Mutations in a nanobody modelled against excisionase DUF1233

The starting design was a 120-residue nanobody set against helices, a strand and the N-terminal loop of excisionase DUF1233 from Betaproteobacteria. All structures and binding outcomes described here were computed, with no affinity measurements behind them. Residues are numbered sequentially along each chain, not by an antibody scheme.

Target, possibly one domain of the protein: MDDIVTLPVKWVRADAYCRLTGEPMEAVLKRAQDGIWAAGKHYKRTGPRTLWINLIEATKWVDQQPHVESSFPRGSKSGSGNTAAA

Starting nanobody: QVQLVESGGGMVQPGGSLRLSCAASGFTGNVHFESWVRRAPGKGPEWVSVINVKRGATSYADSVEGRFTISRDNAKNTLYLQMNSLKPEDTALYYCARLVSDGGEVTLYWGQGTQVTVSS

This is the structural model for those sequences.
Amino acid sequence: MDDIVTLPVKWVRADAYCRLTGEPMEAVLKRAQDGIWAAGKHYKRTGPRTLWINLIEATKWVDQQPHVESSFPRGSKSGSGNTAAA
Amino acid sequence: QVQLVESGGGMVQPGGSLRLSCAASGFTGNVHFESWVRRAPGKGPEWVSVINVKRGATSYADSVEGRFTISRDNAKNTLYLQMNSLKPEDTALYYCARLVSDGGEVTLYWGQGTQVTVSS
């Protein structure tokens, strides 16, 4: 009970992270590859096909990113074609 | 000040159902995720389920998928876990947790837990 706050319960599988956040797996992998996210902090591998994301650190990182306003006219979202990722 | 209060635990026979609640109060800032974590006797803690508060997207541990449902009532600021087809191995102390950002800090808050016991 005393150590529940520091436990590895903050680690989620990368596919679960992508499902929870809506982020594509490619973006997660690129952050790791490019060193934007640090091994042992934002992510870790426990096997060749087992990637874990620290939900706390990933959320902190996203929260620290500046908001970027889109400059667009948005006419591409009709009700039929672009419902992936949500 | 901030408070997460779990309720709805109890004793139930195998195959039974329970619904856990977690009422949140006193929080400021942005709530990102809420989750249920359980700790079985003699074992370490296990993520049971997570919900993205804004998107409503969910994730479940393999051991509970198809039997448990996480949900949230935004108006009541209350998190739920509907547990169906309960098994003895679901016996544990169940905690709710809330991941919140406020003033540039991201903090994971925990409740005190509610006991679920599944036995004949």

CDR2 gathered around target L20, with binder V50, A57 and S59 touching it and N52 and R55 hydrogen-bonding to its backbone. Binder H32 and F33 in CDR1 and L99, V106 and L108 in CDR3 lined the target helix bearing L55, I56, T59 and K60. Framework residues covered the target's N-terminal loop. Each variant was made from, and compared with, the best design so far, called the parent sequence.

R55→K + S59→H, both in CDR2, scored below the parent sequence. Histidine kept serine's hydrogen bond to target R19 and reached A16. Lysine, however, lost arginine's bond to the target L20 backbone and only grazed T21 and G22, which may have outweighed that gain.

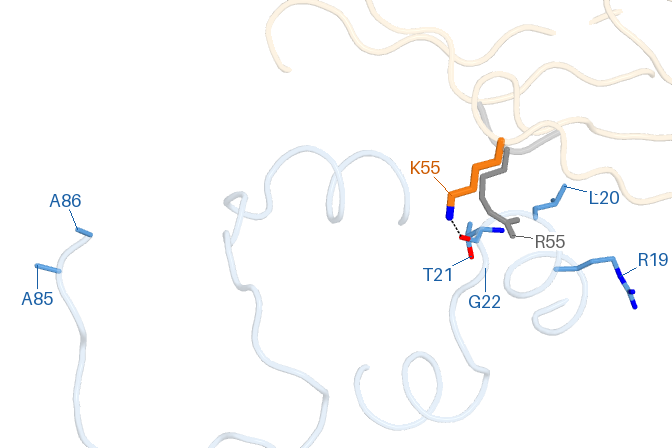
R55→K near target R19, L20, T21 and G22, with the old side chain gray, the new orange and target residues blue. The close-ups each come from a single predicted structure, whose polar contacts are dashed; the description keeps to bonds found in a majority of the models.

H32→D + V100→T was predicted to be harmful. Aspartate still rested on target T59, and CDR3 position 100 had no lasting target contact in either form. A negative charge near target D63 may have been unfavorable.

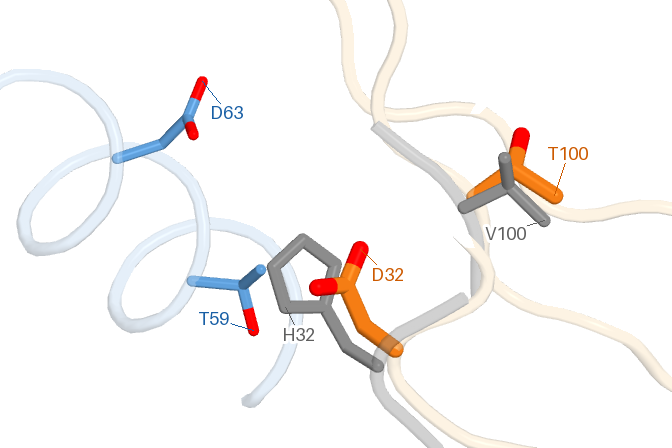
H32→D + V100→T with target T59 and D63.

For F33→Y + R55→H, predicted binding was weaker. Tyrosine retained target L55 and added L20, but histidine gave up arginine's hold on target L20 and T21. The extra packing apparently did not compensate.

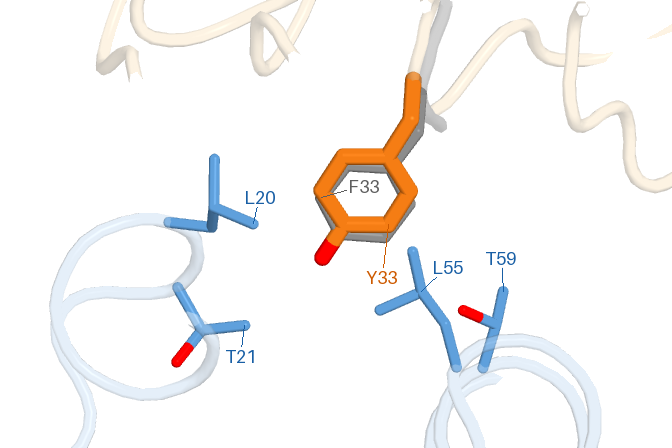
F33→Y among target L20, T21, L55 and T59.

A57→I + T58→S in CDR2 lowered predicted affinity. The larger isoleucine extended alanine's contact from target L20 to R19, while serine, like threonine, only brushed them. These contacts did not explain the decline.

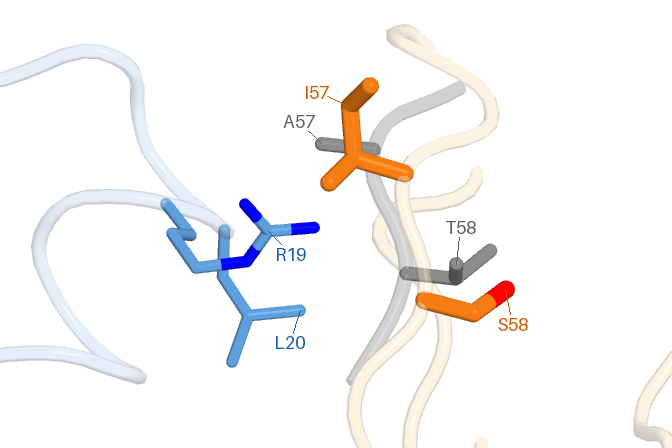
A57→I + T58→S beside target R19 and L20.

L99→W + S101→T in CDR3 scored far below the parent sequence, and the complex could not be modelled reliably. Leucine had nestled against target L55, I56 and T59, whereas serine had scarcely reached D63. Tryptophan may have been too bulky to lie against this helix.

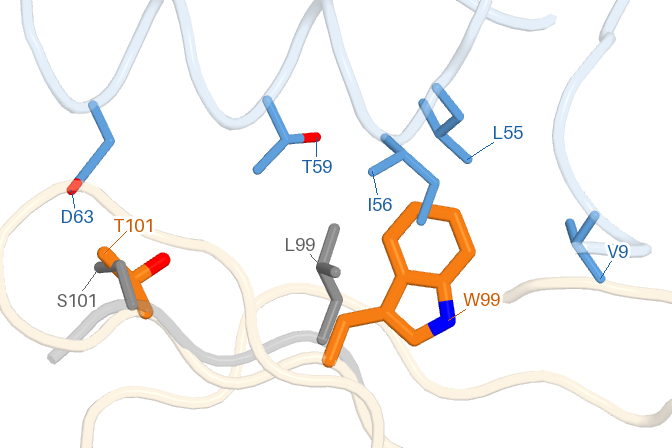
L99→W + S101→T with target L55, I56, T59 and D63.

R55→W + S59→W weakened predicted binding. Binder W59 lay on target A16 and L20 without serine's hydrogen bond to R19, and binder W55 kept none of arginine's contacts. Binder L108 also left target I56. Together, these losses plausibly exceeded the new packing.

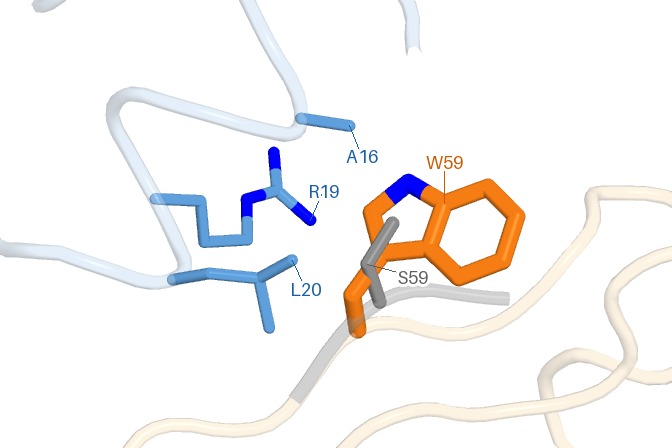
S59→W beside target A16, R19 and L20.

V106→N + L108→Y in CDR3 was predicted to be harmful. The new side chains stayed on target K60 and I56, respectively, and binder N106 and H32 gained hydrogen bonds to target D63. Framework W110 lost target V5, however, and the new bonds may not have repaid the cost of removing water from polar groups.

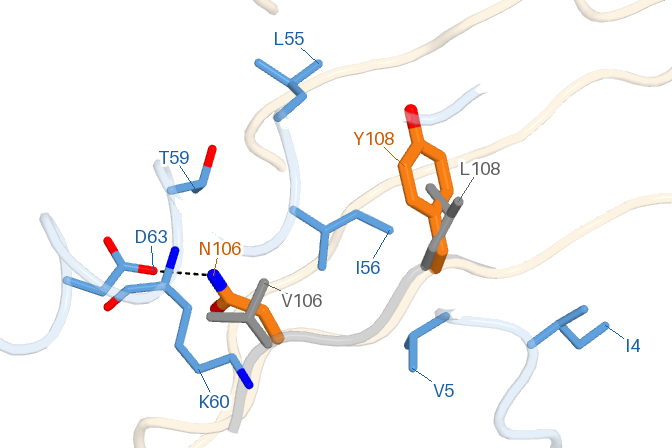
V106→N + L108→Y near target V5, I56, K60 and D63.

With N52→I + A57→I, predicted affinity was much lower, and no dependable binding arrangement emerged. Both original CDR2 residues had engaged target L20. Isoleucine's side chain cannot replace asparagine's hydrogen bond, a possible cause given the smaller decline in the earlier variant containing A57→I.

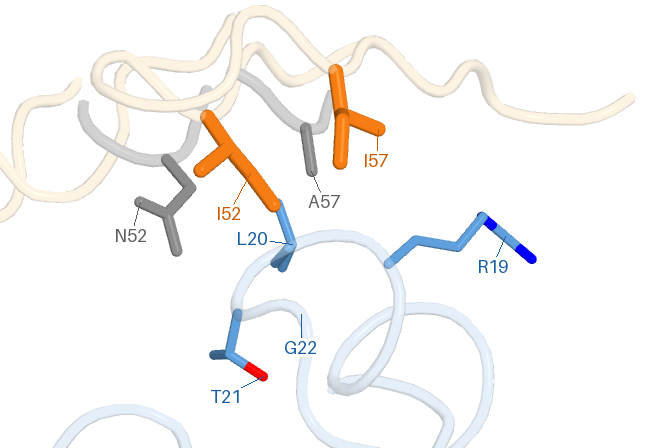
N52→I + A57→I with target R19 through G22.

F33→L + S59→N scored far below the parent sequence, leaving the nanobody's placement uncertain. Phenylalanine had packed against target L55, and serine had hydrogen-bonded to target R19. Losing the aromatic ring or altering that bond's geometry could have been responsible.

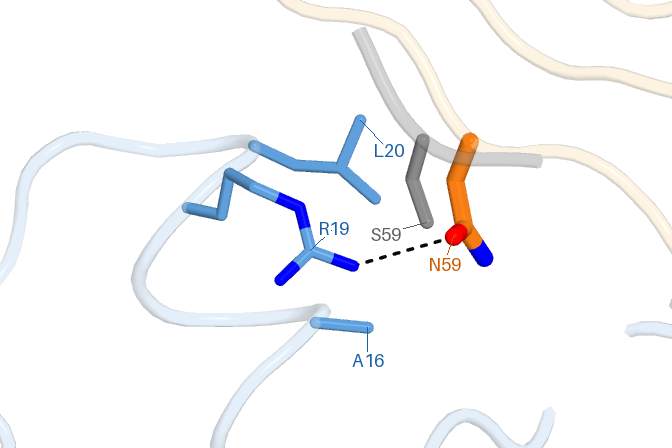
S59→N beside target A16, R19 and L20.

N30→R + H32→G in CDR1 was predicted to be very harmful and yielded no trustworthy complex. Asparagine had made no stable target contact, but histidine had leaned on target T59. Glycine removed that side chain and may also have loosened the loop.

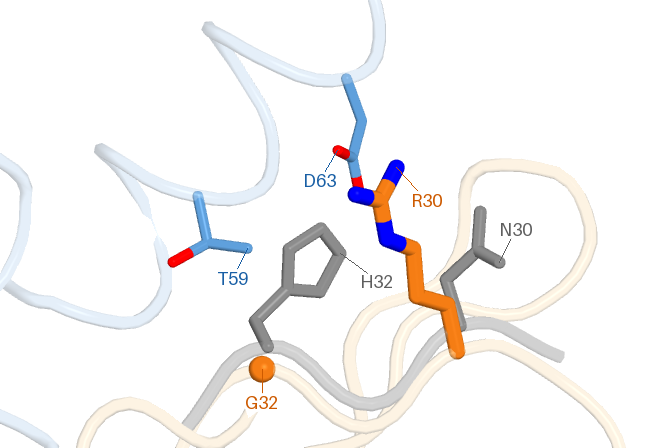
N30→R + H32→G with target T59 and D63.

H32→Q + S59→D gave weaker predicted binding. Glutamine stayed on target T59, aspartate replaced serine's hydrogen bond to target R19 with a salt bridge, and the binder G104 backbone bonded to target D63. These seemingly favorable contacts left the result unexplained.

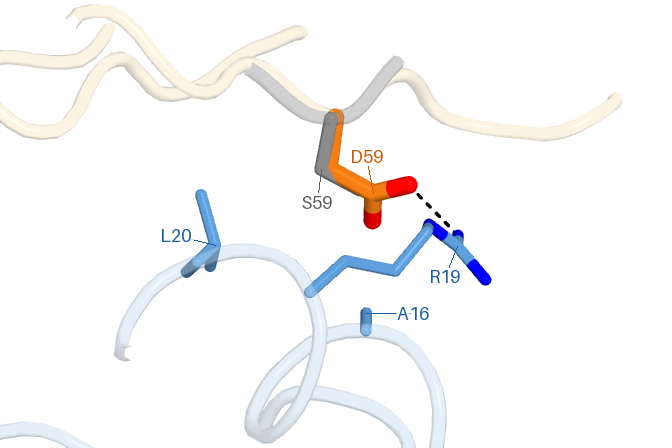
S59→D beside target A16, R19 and L20.

For F33→L + R55→F, predicted affinity was far lower, and the new contacts could not be assigned with confidence. The mutations removed both the ring on target L55 and the side chain bonded to the target L20 backbone. Both variants containing F33→L fell sharply, suggesting that the ring mattered, although neither isolated it.

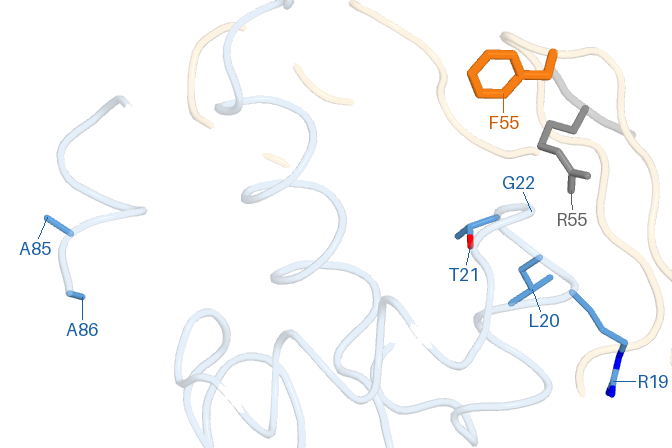
R55→F near target R19, L20, T21 and G22.

V50→L + L108→F scored above the parent sequence and replaced it. The larger hydrophobic side chains kept their respective partners, target L20 and I56. Binder F33 gained target L20 and binder V106 gained target T59, while binder L99 lost target I56. Fuller packing around these nonpolar residues probably helped, though neither mutation could be credited alone.

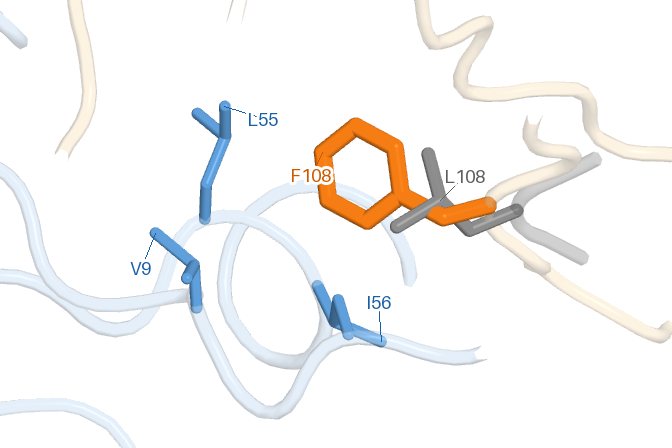
L108→F with target V9, L55 and I56.

N52→L + R55→H made predicted binding much weaker, with no reliable placement on the target. In the new parent sequence, asparagine had hydrogen-bonded to the backbone of target L20, and arginine to that of T21. As with N52→I, a nonpolar replacement probably removed an anchor for CDR2.

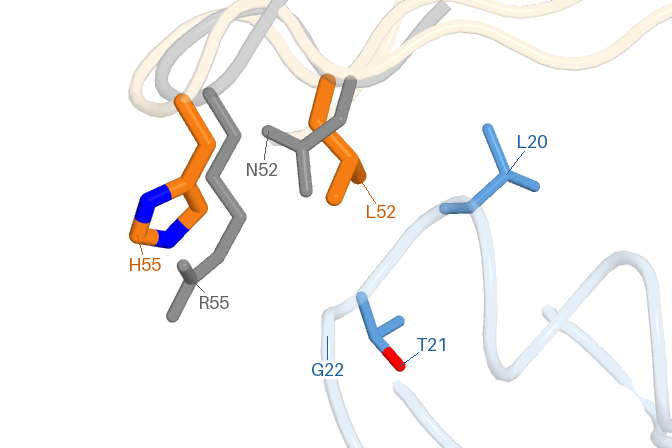
N52→L + R55→H with target L20, T21 and G22.

R55→S + S59→W was predicted to be helpful, and both mutations were carried forward. Binder S55 only skimmed target L20, and the hydrogen bonds to target T21 and R19 disappeared, but tryptophan spread across target A16, R19 and L20. That broad contact may have repaid the losses. S59→W had earlier accompanied a decline, without packing against target R19, so the outcome seemingly depended on binder position 55 or the changed parent sequence.

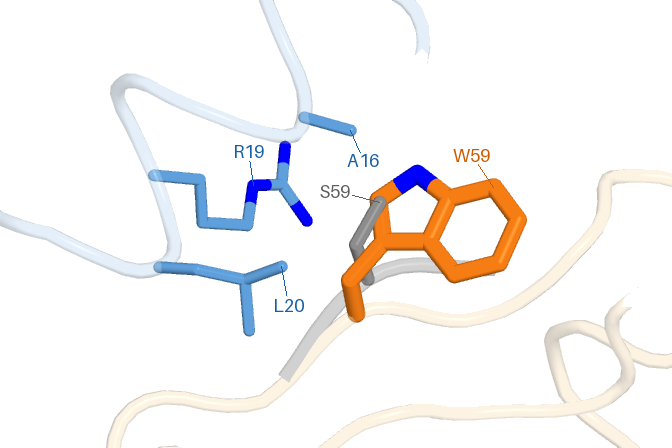
S59→W with target A16, R19 and L20.

H32→L + S101→R scored far below the updated parent sequence. Arginine formed a salt bridge with target D63, to which serine had by then been hydrogen-bonded, while leucine largely lost histidine's contact with target T59. That loss, or the cost of confining a flexible arginine, may have outweighed the charge pairing.

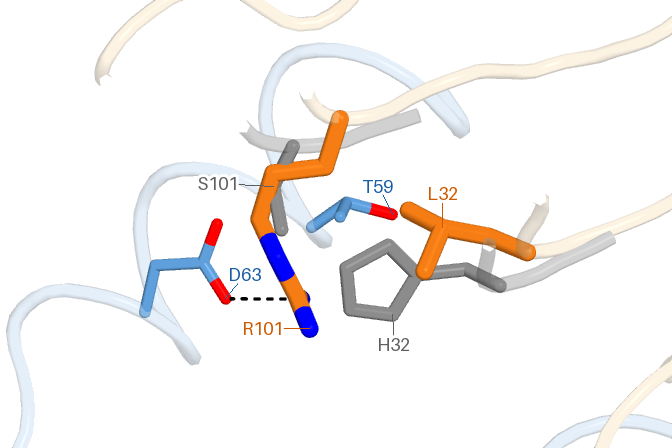
H32→L + S101→R near target T59 and D63.

H32→V + I51→W lowered predicted affinity. Valine maintained contact with target T59, CDR2 position 51 remained at the fringe of target L20, and framework W47 gained target L55. The contacts offered no clear cause.

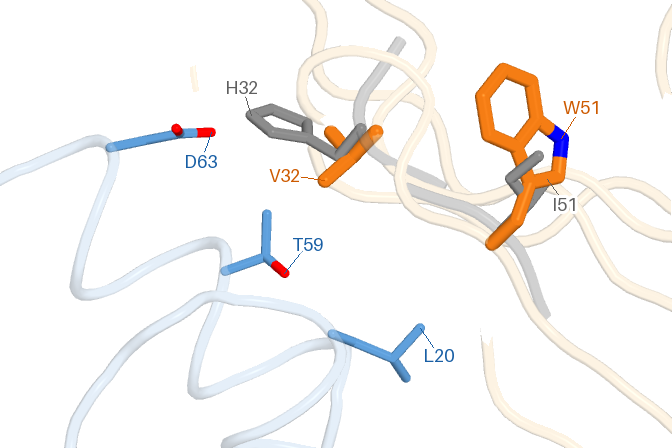
H32→V + I51→W with target L20, T59 and D63.

H32→Y + F108→V was predicted to be very harmful. Tyrosine kept target T59 and added a hydrogen bond to D63, but binder L99 lost target T59. Valine still met target I56, although it probably covered less nonpolar surface than phenylalanine had.

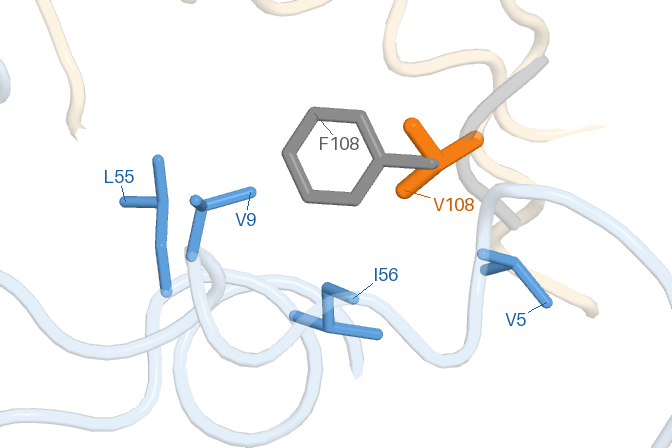
F108→V among target V5, V9, L55 and I56.

With H32→L + F108→L, predicted binding was much weaker. Binder L32 again hardly reached target T59, while position 108 returned to its starting leucine, still on target I56. Thinner packing at either site along this helix could explain the drop.

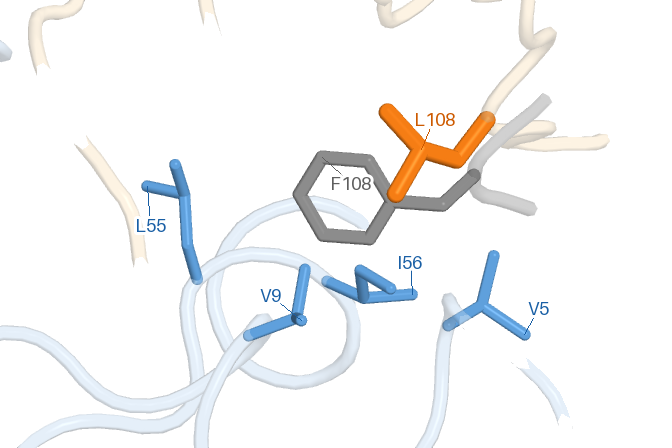
F108→L among target V5, V9, L55 and I56.

The best design carried V50→L + R55→S + S59→W + L108→F. It scored far above the starting design, and its interface was modelled with confidence.

Final nanobody: QVQLVESGGGMVQPGGSLRLSCAASGFTGNVHFESWVRRAPGKGPEWVSLINVKSGATWYADSVEGRFTISRDNAKNTLYLQMNSLKPEDTALYYCARLVSDGGEVTFYWGQGTQVTVSS

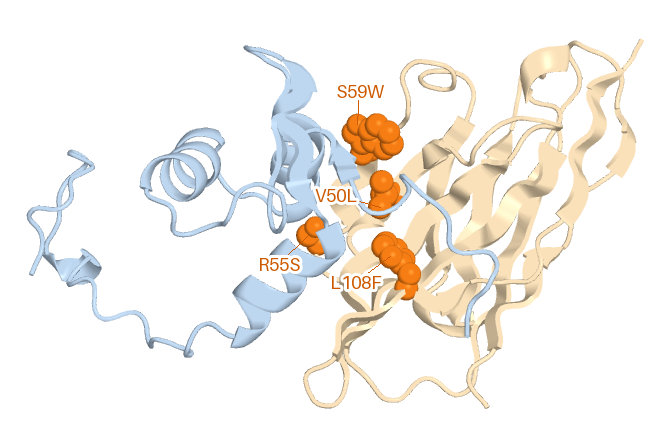
The final complex, with the target pale blue, the binder pale orange and side chains differing from the start as orange spheres.

Overall, the predictions favored hydrophobic coverage of the target, supported by hydrogen bonds. Around target A16, R19 and L20, the preferred binder combined aliphatic L50, small A57 and broad aromatic W59, the last paired with a small serine at 55. Binder N52 supplied a polar side chain for the target L20 backbone. Along the target helix from L55 to D63, the predictions favored rings at binder H32, F33 and F108, aliphatic L99 and V106, and a small hydroxyl at S101. Framework V37, W47, Y95 and W110, never mutated, provided nonpolar and aromatic cover for the target's N-terminal loop and strand.

Because mutations came in pairs, preferences at single positions remained inferences. Within that limit, the predictions argued against replacing binder H32, and against leucine at 33, aliphatic residues at 52, tryptophan at 99 and shrinking F108. They also gave no support to adding salt bridges or hydrogen bonds to target R19 or D63 for their own sake, since every variant that added one scored below its parent sequence.